# Design review: a minibinder against Comamonas lysozyme

The target was lysozyme from Comamonas.

Target sequence: MVMAAFYESSNRHIGTPYMDKVGKGQPLTVCNGLTGKDVIAGKWYSPAECFRLEKKRYVQYEQTAKRSLTYWGSYNPFQQATFYDFLHNKGDGNFQTSTMRRDANAGNWVKACRENVRWNKGTVHGVSTVLPGLKIRGDANAEVCEWGLSWRG

Starting binder: QNYRSQQALKISLKKQLLSLLAQINSAYIKLLIADSRGDKKDIKQYKKILKKLFKDFDKVYKKAKKKGLLDEDIDDFKQEAEYIKIFVQ

In silico complex, binder last:
Amino acid sequence: MVMAAFYESSNRHIGTPYMDKVGKGQPLTVCNGLTGKDVIAGKWYSPAECFRLEKKRYVQYEQTAKRSLTYWGSYNPFQQATFYDFLHNKGDGNFQTSTMRRDANAGNWVKACRENVRWNKGTVHGVSTVLPGLKIRGDANAEVCEWGLSWRG
Amino acid sequence: QNYRSQQALKISLKKQLLSLLAQINSAYIKLLIADSRGDKKDIKQYKKILKKLFKDFDKVYKKAKKKGLLDEDIDDFKQEAEYIKIFVQ
Repeated sequence: MVMAAFYESSNRHIGTPYMDKVGKGQPLTVCNGLTGKDVIAGKWYSPAECFRLEKKRYVQYEQTAKRSLTYWGSYNPFQQATFYDFLHNKGDGNFQTSTMRRDANAGNWVKACRENVRWNKGTVHGVSTVLPGLKIRGDANAEVCEWGLSWRG
Repeated sequence: QNYRSQQALKISLKKQLLSLLAQINSAYIKLLIADSRGDKKDIKQYKKILKKLFKDFDKVYKKAKKKGLLDEDIDDFKQEAEYIKIFVQ
């Protein structure tokens, strides 16, 4: 009953892994953009299981961010989410060598934000075609990233 | 009405939806972190924030559809927001 209600109400629950055709390497994907070794082909993932797995991943991302970002504790929630999104979509390896991390640690948030936009073709969790590479979209994404300094207002 | 004016409005509405979706994603991530810590105060706060953001998103989405913004991207934005709603009930 709960599963049927969630399935019908959302029409968007992605409980069966699929190949993300627009993701780099076309990874097997489930839930809200979950990829990697925890994703088992043919396995059904309930909404509760998706929430649990995403929570585990974002806790790991937070640990990485604390180690790797000089100003992590002073970022507002939107600035923090920018880095969570990068870690989720691009991985730790890309994050550690990124110009975005380097610029952020140099205190250049606006520059770091614009680098995130260039990597950010899939920043909306789990949606394979969410952000095409249009110039207008690129400019809008940079503005949204900068707006994170005042996102509550 | 004026074609240029209508296109500017559609672009503005799409930017608003993208901004609201980014805020929804940010608050959802904060909800995940708060839940991992058992932080009942933050859980309640971020659920409240998300409920308001969903309302704001849906208002702008309805306006965009009414104004003829039939871009598949805004439907994908709507889909993502609806997915997150599952966890905020």

All structures and outcomes here were predicted by computation, and none was measured in an experiment.

## Step 1: I33A+F87S

Binder I33, on helix 1, lay against target Y58 and E62, while binder F87, on helix 3, met target P47 and F51. As I read the prediction, I33A+F87S was a large loss for binding, and the starting design remained the incumbent.

The variant could not be placed reliably on the target. Shrinking two hydrophobic side chains probably removed support from both patches, though their separate costs were unknown.

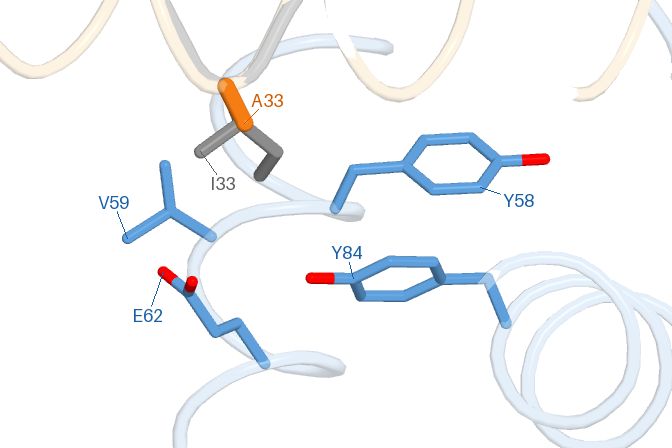
I33A is overlaid on the earlier design's pose, with the old side chain gray, the new one orange and target Y58, V59, E62 and Y84 blue. Here and below, any dashes link polar atoms that lie close in one sampled model; the text counts only contacts that most of the models share.

## Step 2: L21Y+I49A

Neither binder L21, on helix 1, nor I49, on helix 2, touched the target consistently. With L21Y+I49A applied, predicted binding stayed flat, and the pair was not kept.

The binder settled differently, but neither new residue engaged the target, which likely explained the indifference.

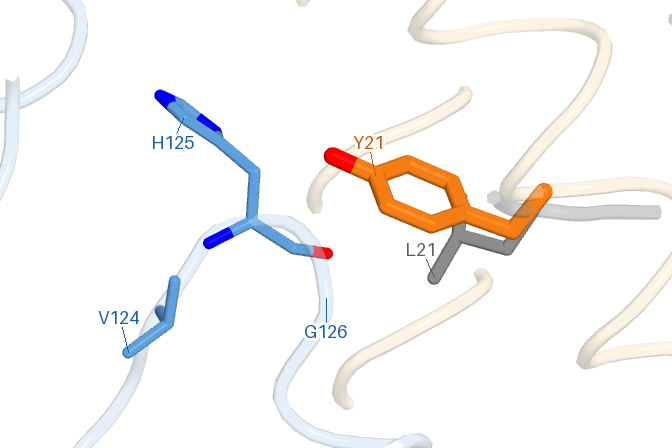
L21Y is shown with target V124, H125 and G126.

## Step 3: R37N+D73W

Binder R37, on helix 1, formed a salt bridge with target E62 but sat near the like-charged target K66. Binder D73, on helix 3, had no regular partner. R37N+D73W, when placed in the incumbent, left modelled binding about where it was and was set aside.

N37 gave up both the attraction and the repulsion. W73 reached target I136, while binder Y83 lost target H13 as the pose moved. These changes may have cancelled out.

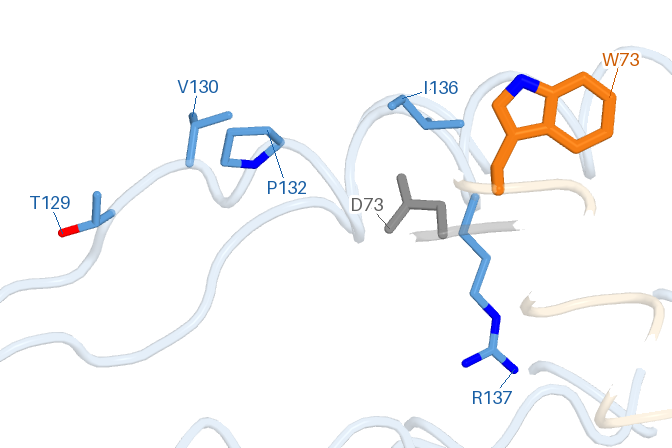
D73W is shown with target P132, I136 and R137.

## Step 4: I33Y+Q79Y

Binder I33 touched target Y58 and E62, and binder Q79, on helix 3, rested against target R12. For the I33Y+Q79Y variant, expected binding was far weaker than the incumbent's, and it was dropped.

No dependable arrangement of the complex emerged. A bulky, rigid ring may have crowded either site, but neither tyrosine was tried alone.

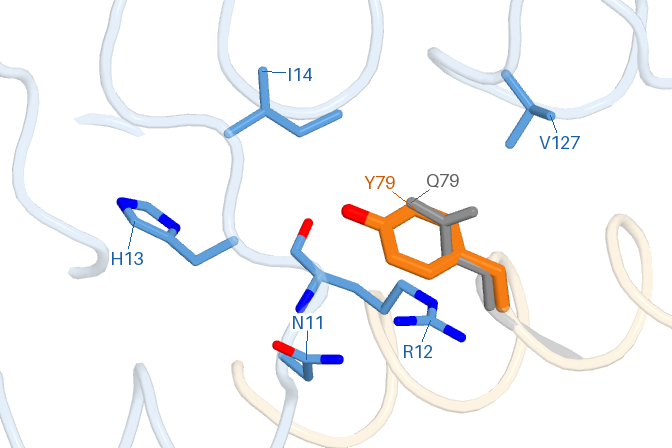
Q79Y is overlaid on the earlier design's pose beside target N11, R12, H13 and I14.

## Step 5: K30M+D73E

Binder K30, on helix 1, touched target P77 and hydrogen-bonded to target Q80, while binder D73 made no lasting contact. By my reading, K30M+D73E was a large predicted gain for binding, and it became the incumbent.

M30 lay against target P77, A81 and Y84, and E73 formed a salt bridge with target R137. In the adjusted pose, binder Q23 met target W147 and binder N25 hydrogen-bonded to target D85, although binder Y83 lost its hydrogen bond to target E54. Methionine plausibly suited the largely nonpolar patch better than lysine, and glutamate offered more reach than aspartate. Either could have driven the gain.

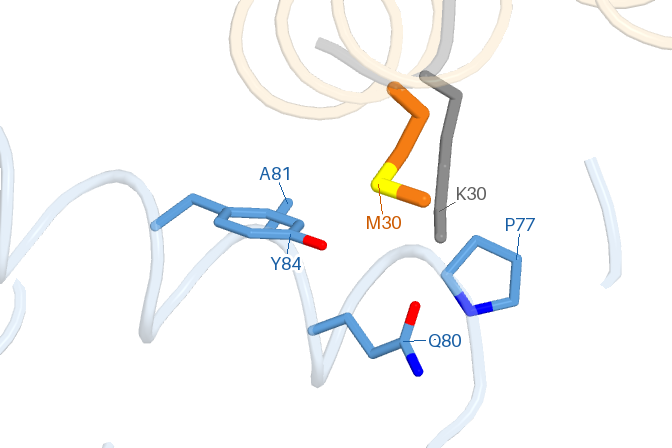
K30M is shown with target P77, Q80, A81 and Y84.

## Step 6: I11W+Q79M

Binder I11, on helix 1, contacted target I136, and binder Q79 now only grazed target S10. Applying I11W+Q79M held computed binding level, so the incumbent stood.

W11 covered target P132 and I136, and M79 found target M3 and F6, while binder F87 lost target H13. The contacts did not explain why the added packing brought no benefit.

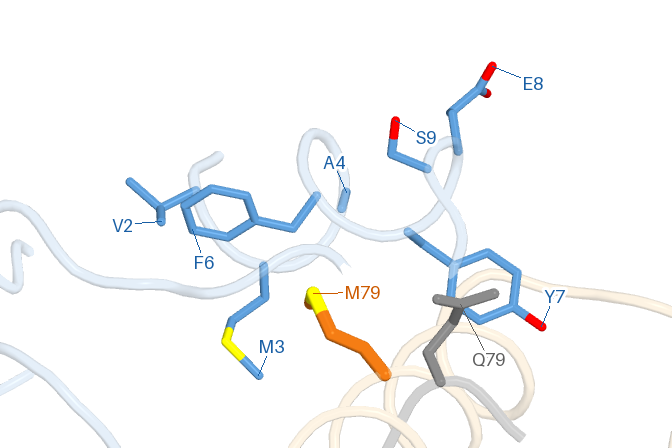
Q79M is shown with target M3, F6 and Y7.

## Step 7: I29K+E73K

Binder I29, on helix 1, sat among target Y58, A81, Y84 and D85, and binder E73 paired with target R137. Placed in the incumbent, I29K+E73K shifted predicted binding unfavorably and was discarded.

K29 gained a salt bridge to target D85 but lost target A81, and K73 merely brushed target Y7 and P132. The binder moved, its E80 taking over target R137 and its N25 releasing target D85. Burying a charge at 29 or reversing one at 73 probably cost more than the new salt bridges returned.

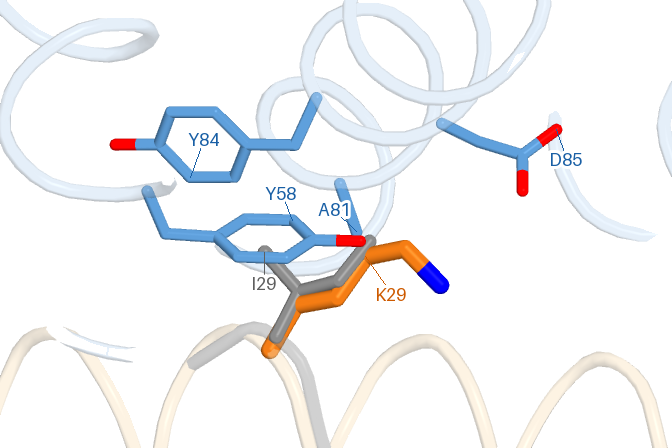
I29K is shown with target Y58, A81, Y84 and D85.

## Step 8: S26L+I33M

On binder helix 1, S26 touched target F78, and I33 now met target Y58 and Y84. The S26L+I33M variant was expected to bind more strongly than the incumbent, and replaced it.

L26 contacted target F78 and A81, while M33 spanned target Y58, V59, E62 and Y84. As the pose changed, binder M30 traded target A81 and Y84 for W151. Leucine likely buried more nonpolar surface, and flexible methionine may have fitted where alanine was too short and tyrosine too bulky. Their contributions were not separated.

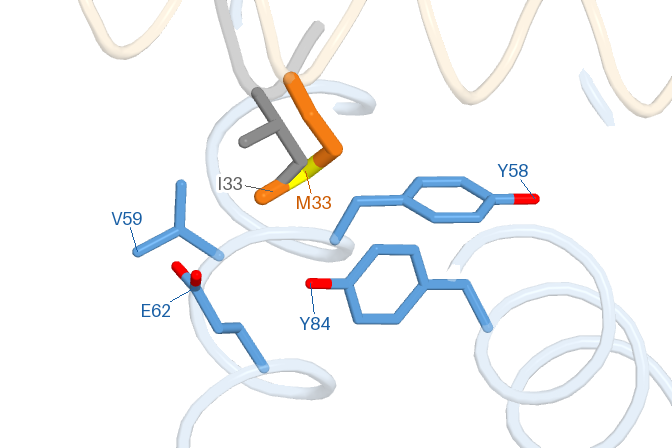
I33M is shown with target Y58, V59, E62 and Y84.

## Step 9: Q45K+F87V

Binder Q45, on helix 2, touched target G153 and hydrogen-bonded to its backbone, while binder F87 met target P47 and F51. I saw Q45K+F87V as a non-event for predicted binding, and it was not retained.

K45 lost the hydrogen bond, but V87 kept both partners. The bond seemed dispensable, and a smaller hydrophobic residue appeared adequate at 87.

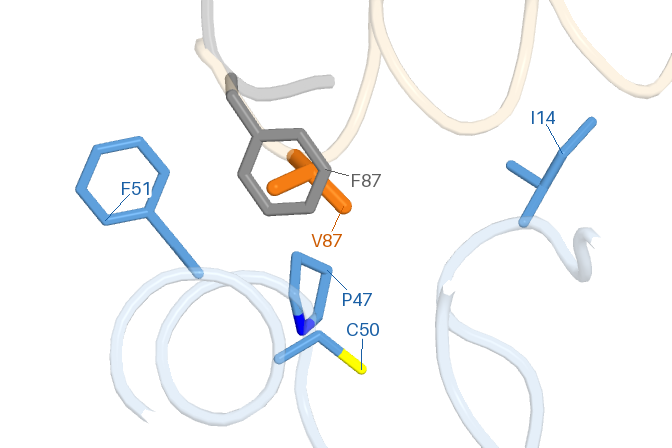
F87V is shown with target I14, P47, C50 and F51.

## Step 10: L18A+F87V

Binder L18, on helix 1, leaned on target I136 and R137, and binder F87 still met target P47 and F51. With L18A+F87V applied, modelled binding stayed flat, and the incumbent remained.

A18 only skimmed the target and V87 held just target F51, but binder K14 and L31 picked up target I136 and F51, respectively. Those contacts may have compensated.

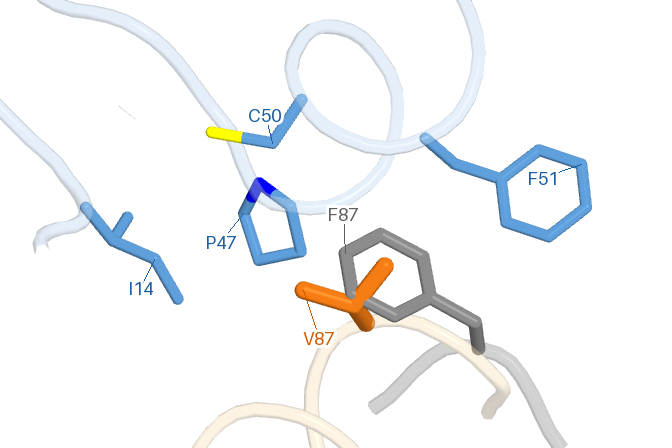
F87V appears beside target I14, P47, C50 and F51.

## Step 11: Q23D+L26R

On binder helix 1, Q23 contacted target V144 and W147, and L26 contacted target F78 and A81. Introduced into the incumbent, Q23D+L26R moved computed binding downward and was rejected.

D23 kept only target V144. R26 left its patch for target N141 and V144, hydrogen-bonding to N141, while binder A22 lost both in the altered pose. Charged side chains probably suited these nonpolar surfaces poorly.

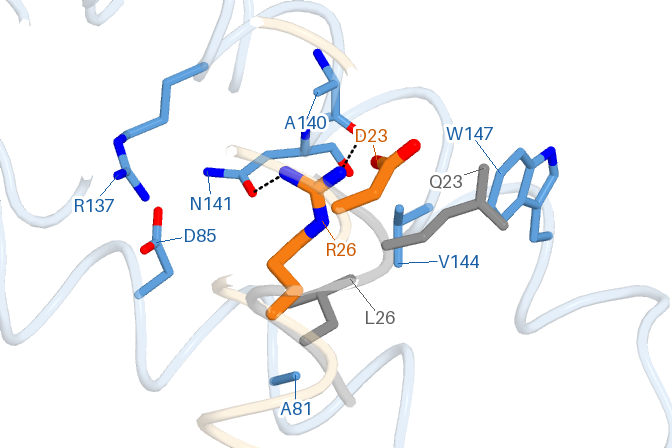
L26R and Q23D are shown with target A81, N141, V144 and W147.

## Step 12: A22L+M30I

Binder A22, on helix 1, sat against target N141 and V144, and binder M30 against target P77, F78 and W151. For A22L+M30I, expected binding was weaker than the incumbent's, so neither mutation was kept.

The binder repositioned, with L22 exchanging target N141 for W119 and I30 exchanging target W151 for A81. Extra bulk at 22 or branching at 30 may have disturbed the seating of the helix.

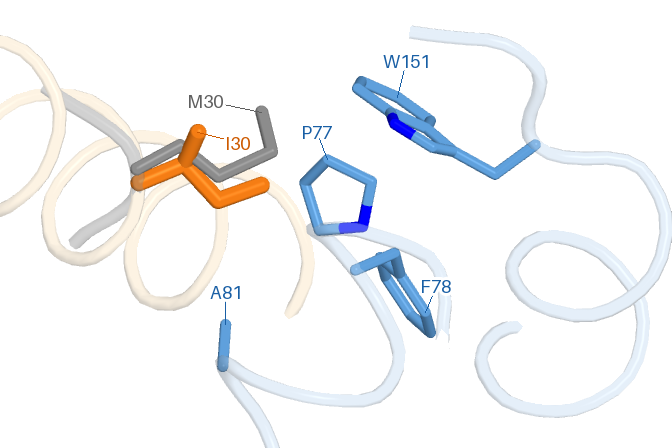
M30I is shown with target P77, F78, A81 and W151.

## Step 13: D75N+F77L

On binder helix 3, D75 had no consistent target partner and F77 scarcely reached target R137. To my eye, D75N+F77L made no real difference to predicted binding, and it was left out.

N75 and L77 were just as uninvolved, suggesting that both positions were peripheral.

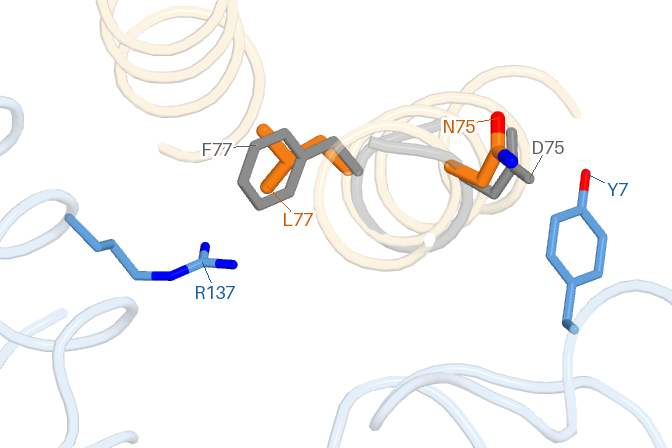
F77L and D75N are shown with target Y7 and R137.

## Step 14: A22T+N25Q

On binder helix 1, A22 touched target N141 and V144, and N25 now hydrogen-bonded to target R12. Once A22T+N25Q was applied, computed binding held steady, and the incumbent stayed.

In a changed pose, T22 met target R137 and A140. Q25 hydrogen-bonded to that arginine, which lost its salt bridge to binder E80. One polar interaction apparently substituted for another.

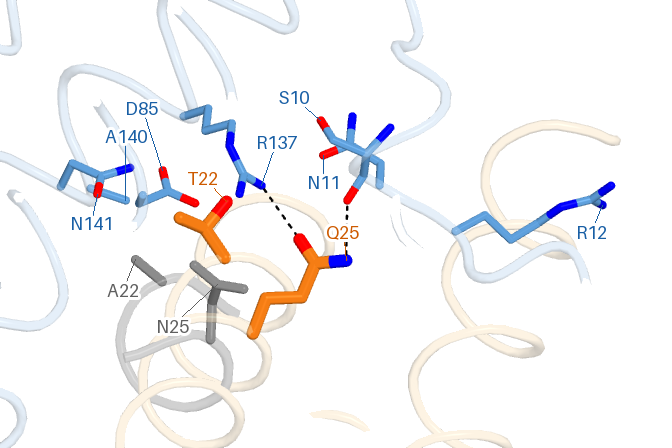
A22T and N25Q are shown with target R12, R137, A140 and N141.

## Step 15: A22S+I86L

Binder A22 faced target N141 and V144, and binder I86, on helix 3, touched target P47. A22S+I86L, placed in the incumbent, left predicted binding essentially unchanged and was not adopted.

Both residues kept their partners, and S22 added a hydrogen bond to target N141. That bond may only have repaid the cost of taking a hydroxyl out of water.

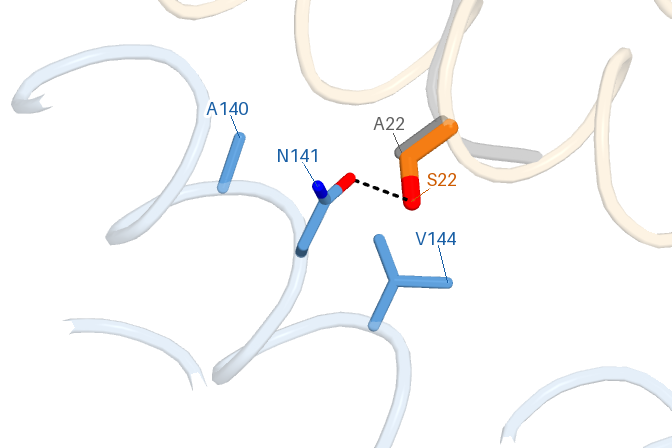
A22S is shown with target A140, N141 and V144.

## The best design and what the predictions favored

The best design came from step 8 and carried S26L+K30M+I33M+D73E. Its predicted binding was far better than the starting design's, and its interface was modelled with confidence.

Final binder: QNYRSQQALKISLKKQLLSLLAQINLAYIMLLMADSRGDKKDIKQYKKILKKLFKDFDKVYKKAKKKGLLDEEIDDFKQEAEYIKIFVQ

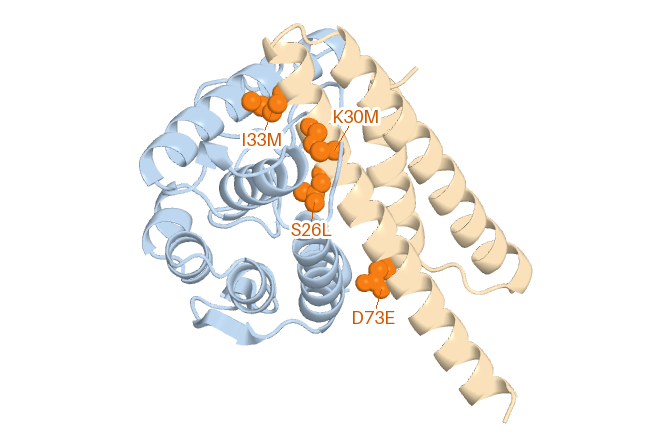
The whole final complex is shown with the target pale blue, the binder pale orange and the side chains that differ from the start as orange spheres.

The predictions favored a hydrophobic face on binder helix 1: L26 against target F78 and A81, I29 against target Y58 and Y84, and flexible methionines at 30 and 33, reaching target P77, F78 and W151 and target Y58, V59, E62 and Y84, respectively. Binder Y28, L32 and D35 continued that face across target F51, E54 and K55, and binder Y83 hydrogen-bonded to target E54 and the N32 backbone, though these four were never varied.

Binder position 22 accepted small residues (alanine, serine or threonine), and 87 accepted hydrophobic phenylalanine or valine. The better designs offered an acid to target R137, a role held finally by binder E80 rather than E73. Extra contacts at the margins brought no evident gain.

Because mutations came in pairs, the warnings remained inferences. The predictions disfavored variants with charge at binder 23, 26 or 29, lysine at 73, leucine at 22 alongside isoleucine at 30 and, most strongly, alanine or tyrosine at 33, paired respectively with serine at 87 or tyrosine at 79.